# Fitting a helical minibinder to a mycobacterial ESAT-6-like protein

The site on this ESAT-6-like protein from Mycobacterium poses a problem of shape and polarity. It is a long, largely greasy stretch of helical surface, where aromatic rings sit among tiny glycines and alanines, with charged groups nearby. A binder has to cover that uneven surface without crowding it or stranding a charge away from water.

The target sequence: MVVTSAENDAGGRSLQIIPERVDSLAGEIGAATAQFGNALRGVDDEVRNLLGTGWQGTPGSQFHDAFVEWHNGASKVVSGMTELVEALRTAAQSFHNADQPR

The starting binder, 68 residues long: MSEIKKELEKSYEKLEKAVEKIKKEDPEKGRKMAKILDKIKELMEKADIEEQIELILELVKLILKLLQ

The binder's first helix lies along the target from Pro59 to Lys76. Its longer second helix meets target residues between Phe36 and Trp55, crosses the central aromatic rings and continues to target Phe95. All structures and effects on binding here are a model's predictions, presumably reasonable guesses but not measurements. Each round alters the parent sequence, meaning the best design so far.

## Round 1: Glu7→Asp

Bottom line on Glu7→Asp: predicted binding is about the same. Glu7, in the first helix, forms a salt bridge with target Lys76. Aspartate, one carbon shorter, holds no steady contact, which suggests that the bridge contributes little. The parent sequence keeps Glu7.

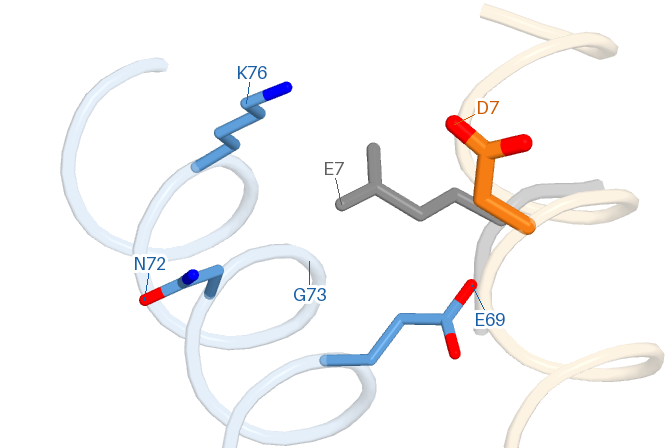
Glu7→Asp, with the old side chain in gray, the new one in orange, and target Glu69, Asn72, Gly73 and Lys76 in blue. Here and below, any dashes link polar atoms that lie close in one sampled model; only those that persist from model to model count as bonds in the text.

## Round 2: Ala18→Met

Engineered into the parent sequence, Ala18→Met loosens predicted binding. Ala18 rests its methyl group against target Gln62 and Phe63. With methionine there, the binder cannot be placed confidently, so the cause must be inferred: the gap is probably too shallow for a long side chain. Alanine stays.

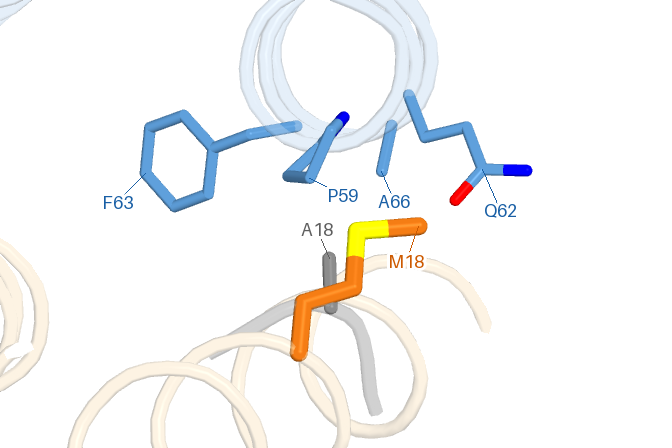
Ala18→Met beside target Pro59, Gln62, Phe63 and Ala66.

## Round 3: Ile4→Tyr + Glu7→Lys

Adding Ile4→Tyr + Glu7→Lys is expected to make binding weaker. Ile4 lies against target Gly73 and Lys76, beside the Glu7 salt bridge. The variant yields no reliable structure. The ring may fit poorly, or the new lysine may repel target Lys76, and this round cannot separate the two. Both are dropped.

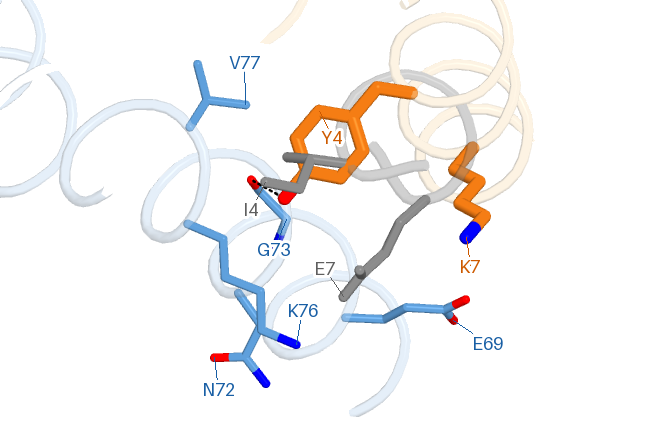
Ile4→Tyr + Glu7→Lys near target Glu69, Gly73, Lys76 and Val77.

## Round 4: Ala47→Ser + Leu57→Trp

The verdict on Ala47→Ser + Leu57→Trp: computed binding is essentially unaffected. In the second helix, Trp57 keeps leucine's contact with target Leu84 and adds Ala87. Ser47 gives up alanine's contacts with target Phe36 and Val77, and binder Lys46 also leaves Phe36. Gains and losses may cancel, and neither swap is kept.

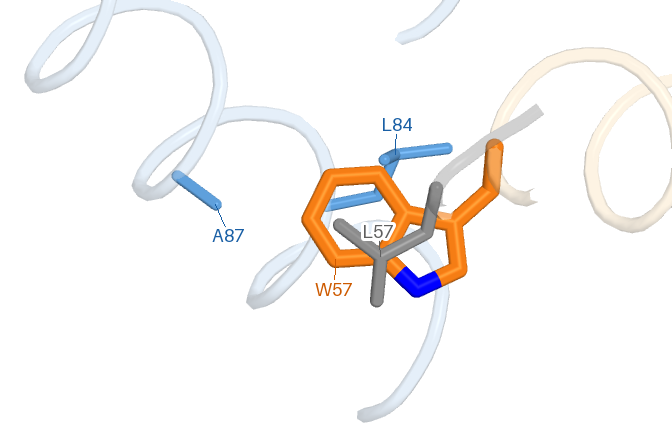
Leu57→Trp with target Leu84 and Ala87.

## Round 5: Ser11→Tyr + Leu15→Ile

Built into the parent sequence, Ser11→Tyr + Leu15→Ile weakens modelled binding. Ser11 sits against target Glu69 and Trp70, while Leu15 nestles among target Phe63, Ala66, Phe67 and Trp70. The new arrangement is uncertain. Tyrosine may overfill serine's space, or isoleucine, which branches nearer the backbone, may mismatch the aromatic cluster. The pair is discarded.

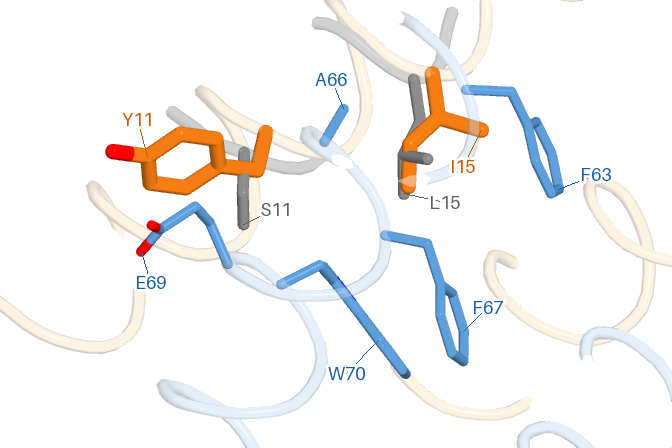
Ser11→Tyr + Leu15→Ile among target Phe63, Phe67, Glu69 and Trp70.

## Round 6: Leu8→Tyr + Lys14→Gln

Adding Leu8→Tyr + Lys14→Gln is predicted to make binding weaker. Leu8 covers target Trp70, Gly73 and Ala74, and Lys14 pairs with target Glu69. No convincing complex emerges. Crowding by the ring and loss of the salt bridge are both plausible causes. The parent sequence stands.

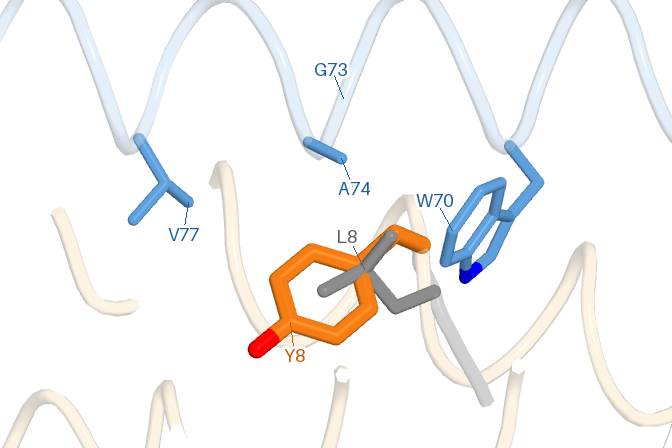
Leu8→Tyr against target Trp70, Gly73, Ala74 and Val77.

## Round 7: Lys14→Glu + Leu15→Phe

Bottom line on Lys14→Glu + Leu15→Phe: poorer predicted binding. The first swap turns the positive partner of target Glu69 into a like charge, and the second enlarges the residue facing the target's aromatic cluster. Either could hurt, and there is no dependable structure to consult. Neither goes forward.

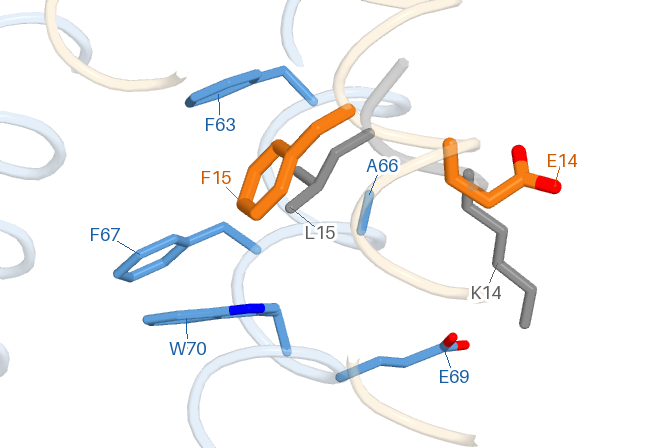
Lys14→Glu + Leu15→Phe near target Phe63, Phe67, Glu69 and Trp70.

## Round 8: Leu15→Arg + Val60→Pro

Introduced together, Leu15→Arg + Val60→Pro loosen computed binding. Leu15 normally meets the target's aromatic rings and Val60 meets target Leu88, but the variant's position is unresolved. Burying a charge is costly, and proline removes a backbone hydrogen bond from a helix, so either might be responsible. Both are set aside.

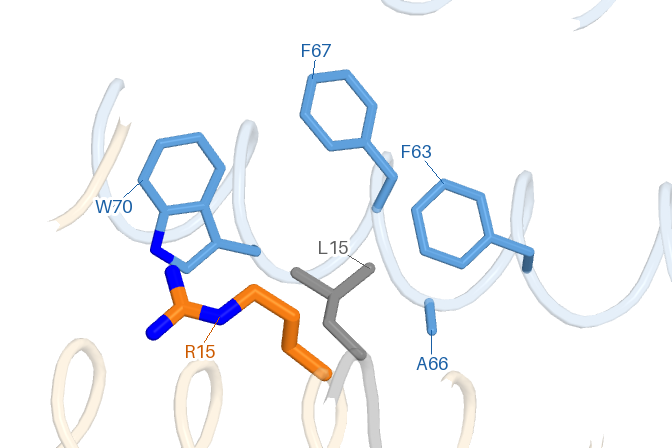
Leu15→Arg with target Phe63, Ala66, Phe67 and Trp70.

## Round 9: Ile63→Met

Adding Ile63→Met should leave predicted binding little different. Ile63, late in the second helix, has no consistent partner, and methionine only grazes target Phe95. So light a touch probably buries little surface. Isoleucine remains.

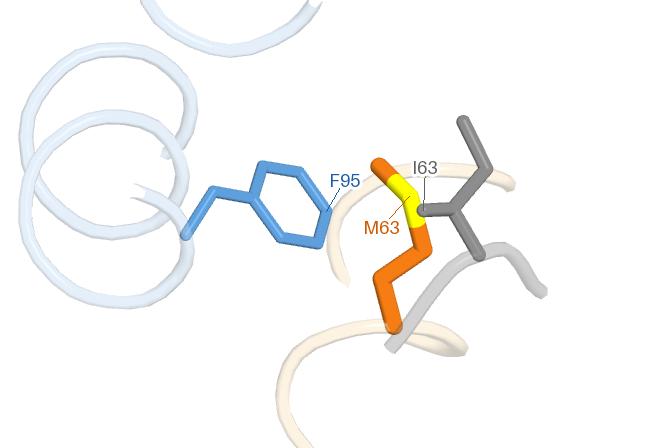
Ile63→Met near target Phe95, with the old binder laid onto the new pose.

## Round 10: Leu15→Phe

The verdict on Leu15→Phe alone: poorer modelled binding. Leucine's fit among target Phe63, Ala66, Phe67 and Trp70 gives way to a complex that cannot be predicted confidently. This swap therefore hurts even without round 7's charge reversal. Both side chains are hydrophobic, which points to shape as the problem. Leu15 stays.

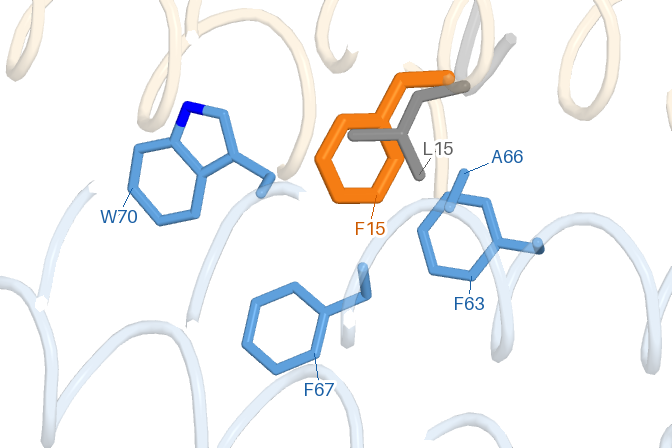
Leu15→Phe among target Phe63, Ala66, Phe67 and Trp70.

## Round 11: Met33→Asp

Engineered into the parent sequence, Met33→Asp is predicted to loosen binding. Met33, early in the second helix, contacts target Leu50, Trp55 and Phe63. The variant finds no clear docking position, probably because a short, charged side chain would shed water here with nothing to compensate. The swap is rejected.

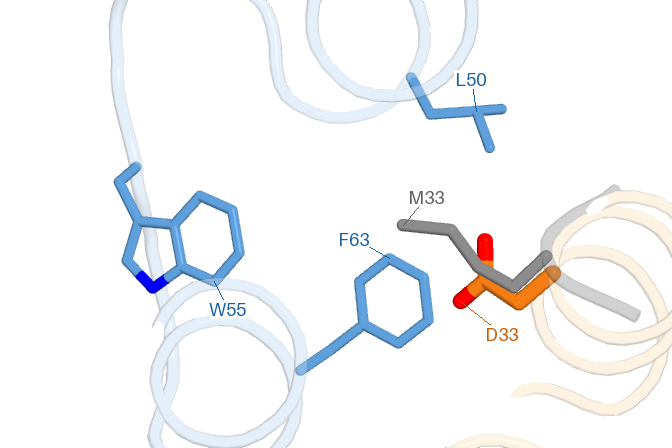
Met33→Asp beside target Leu50, Trp55 and Phe63.

## Round 12: Ala18→Ser

Adding Ala18→Ser is expected to make little difference to binding. Serine keeps alanine's contacts with target Gln62 and Phe63. Taken with round 2, this suggests that size matters more than polarity here. The parent sequence retains alanine.

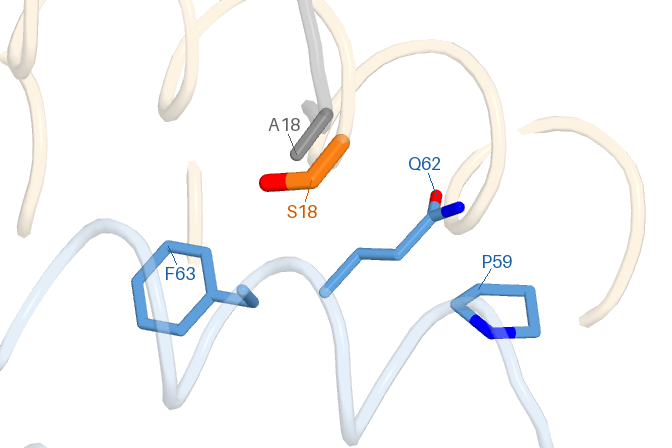
Ala18→Ser beside target Pro59, Gln62 and Phe63.

## Round 13: Leu8→Met + Met33→Leu

Bottom line on Leu8→Met + Met33→Leu: improved predicted binding. Met8 covers target Trp70, Gly73 and Ala74, as leucine does. Leu33 keeps target Leu50 and Phe63 but loses Trp55, and binder Leu15 slips off target Trp70.

These contacts do not explain the gain. Flexible methionine may settle better at position 8, or leucine may fit position 33 more snugly, but neither swap can be credited alone. Both enter the parent sequence.

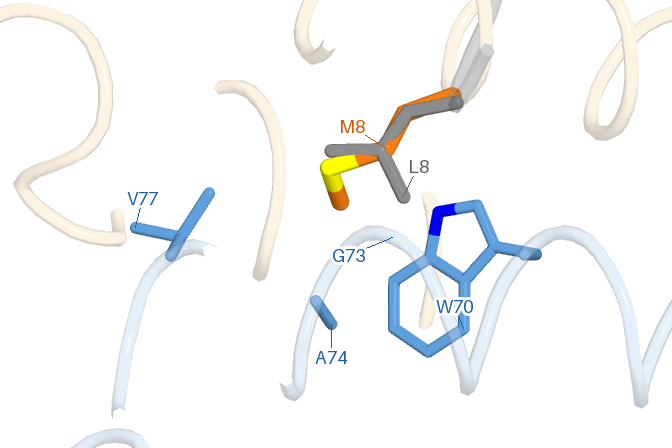
Leu8→Met against target Trp70, Gly73, Ala74 and Val77.

## Round 14: Ile56→Val

Built into the new parent sequence, Ile56→Val roughly preserves computed binding. Ile56 leans on target Leu84, whereas the smaller valine just brushes target Leu25 and Leu88. Elsewhere, binder Leu43, Glu50 and Ile53 pick up target Val43, Met81 and Ile29, respectively, perhaps offsetting the loss. Ile56 is retained.

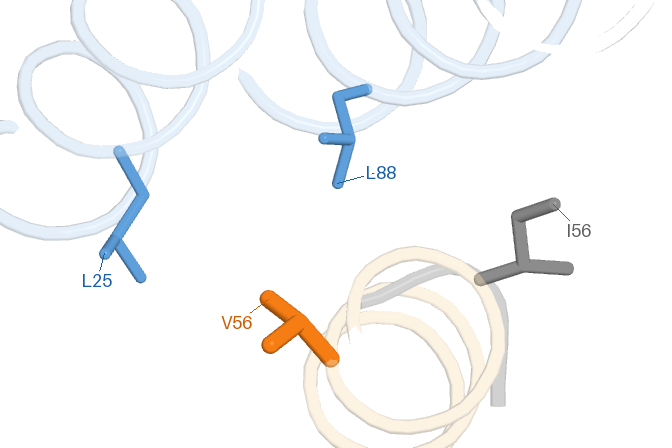
Ile56→Val near target Leu25 and Leu88, with the old binder overlaid on the new pose.

## Round 15: Lys21→Arg

Adding Lys21→Arg should leave modelled binding much as it is. Both long, positive side chains lie against target Pro59 and hydrogen-bond to target Gln62, so they seem interchangeable. Binder Leu15 regains target Trp70 and binder Ala47 meets target Val77, without evident benefit. Lysine stays.

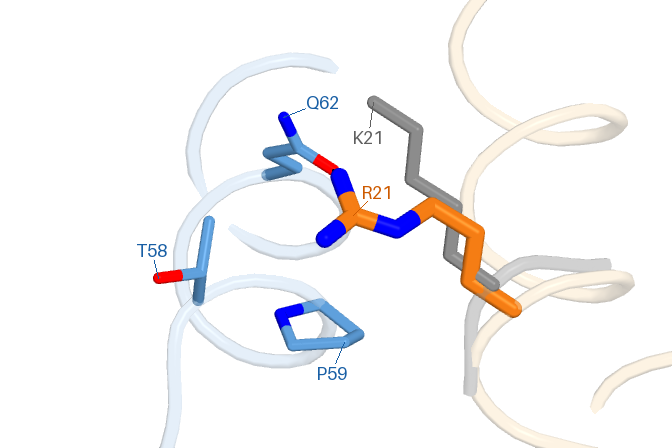
Lys21→Arg with target Thr58, Pro59 and Gln62.

## Round 16: Lys46→Tyr

The verdict on Lys46→Tyr: improved computed binding. In the current parent sequence, Lys46 has no stable contact, whereas tyrosine settles against target Phe36. Binder Ala47, Glu50 and Ile53 also gain target Val77, Met81 and Ile29, respectively, while binder Ile56 loses target Leu84.

A broad ring plausibly covers this greasy patch better than a mobile, charged chain, and may help seat the middle of the second helix. Tyr46 is carried forward.

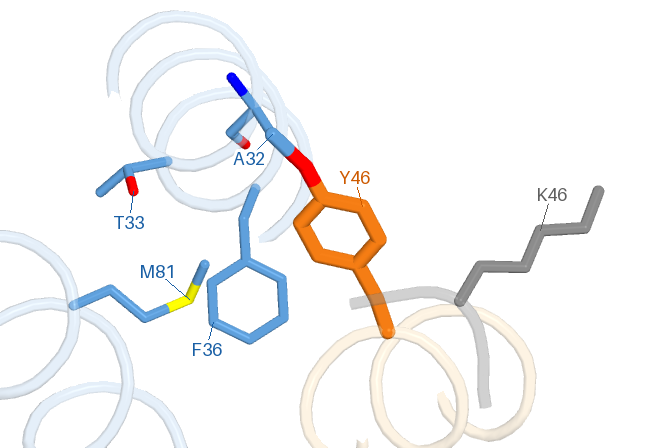
Lys46→Tyr near target Ala32, Thr33, Phe36 and Met81, with the old binder superimposed on the new pose.

## Round 17: Met8→Phe + Lys32→Ile

Engineered into the parent sequence, Met8→Phe + Lys32→Ile greatly loosens predicted binding. Met8 lies over target Trp70, Gly73 and Ala74, and Lys32 against target Leu50, but the variant's contacts cannot be trusted. As in round 6, a rigid ring may crowd position 8, though a second swap clouds both results. The pair is dropped.

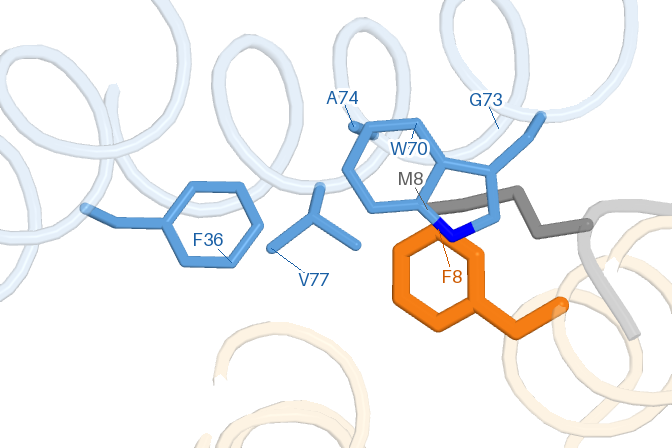
Met8→Phe near target Phe36, Trp70, Gly73 and Ala74.

## Round 18: Ile53→Gly

Adding Ile53→Gly is predicted to make binding much tighter. Ile53 presses on target Ile29 and Leu84, which glycine scarcely reaches. Meanwhile, binder Tyr46 gains target Met81 and binder Val60 gains target Val22, while binder Ala47 and Glu54 release target Val77 and Leu84, respectively.

Glycine usually destabilizes a helix, and removing a hydrophobic contact usually costs something. One reading is that isoleucine acts as a wedge, and that removing it lets the helix settle better on either side. Gly53 joins the parent sequence.

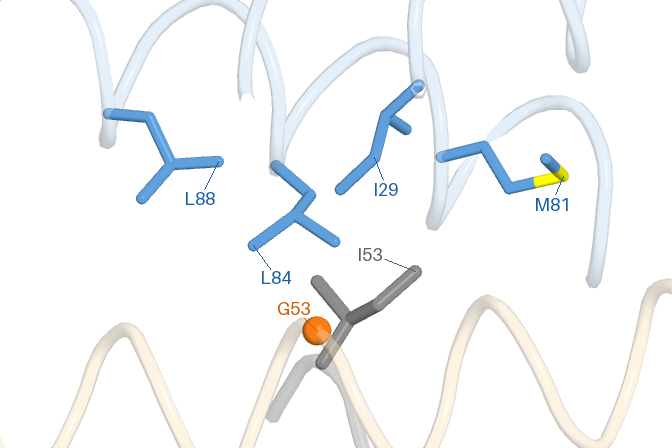
Ile53→Gly among target Ile29, Met81, Leu84 and Leu88.

## Round 19: Leu15→Tyr

Bottom line on Leu15→Tyr: far poorer predicted binding. Leucine sits among target Phe63, Ala66, Phe67 and Trp70, while tyrosine leaves the binder without a credible placement. It probably shares phenylalanine's shape mismatch and adds a hydroxyl that is costly to bury. Leu15 is kept.

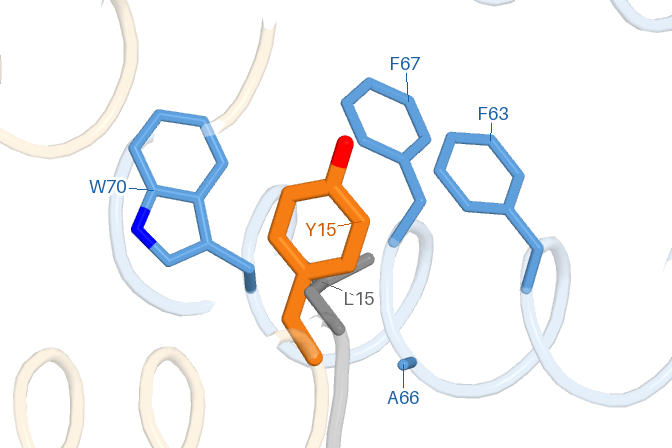
Leu15→Tyr among target Phe63, Ala66, Phe67 and Trp70.

## The resulting design

The best design comes from round 18 and carries Leu8→Met + Met33→Leu + Lys46→Tyr + Ile53→Gly. It is predicted to bind far better than the starting binder, and its interface is modelled with confidence.

Its sequence: MSEIKKEMEKSYEKLEKAVEKIKKEDPEKGRKLAKILDKIKELMEYADIEEQGELILELVKLILKLLQ

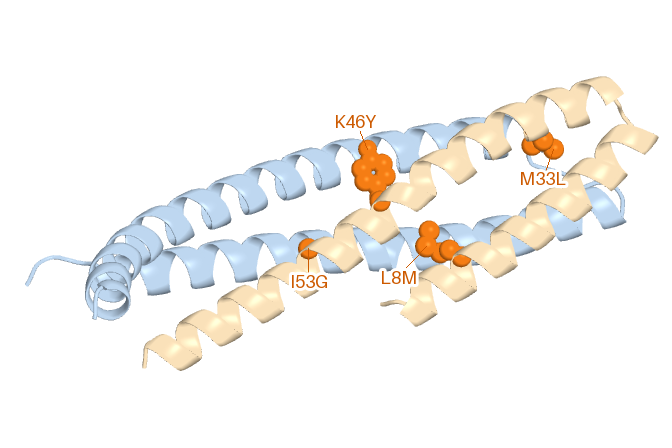
The whole final complex, with the target in pale blue, the binder in pale orange and the side chains that differ from the start as orange spheres.

## What this target wants from a binder

The predictions favor nonaromatic, hydrophobic side chains against target Phe63, Phe67 and Trp70. Binder Met8, Leu15 and Leu33 fill that role, alongside the untested Val19, Ile40, Leu43 and Met44. Leucine is the preferred choice tried at binder position 15, and position 18 suits something small, either alanine or serine.

Further along the binder, they favor tyrosine at 46, facing target Ala32, Phe36 and Met81, and glycine at 53, tested only with that tyrosine present. Binder Leu57, Val60 and Leu64 extend the greasy contact toward target Phe95. Among the binder's polar residues, the Glu7 salt bridge looks dispensable and position 21 accepts lysine or arginine. Lys14 and Lys39 pair with target Glu69 and Glu46, though neither is tested alone.

The predictions argue against rings at binder position 15, a long chain at 18 and a negative charge at 33. Rings at 4, 8 and 11, charge reversals at 7 and 14, and proline at 60 also deserve caution, although that evidence comes only from paired swaps.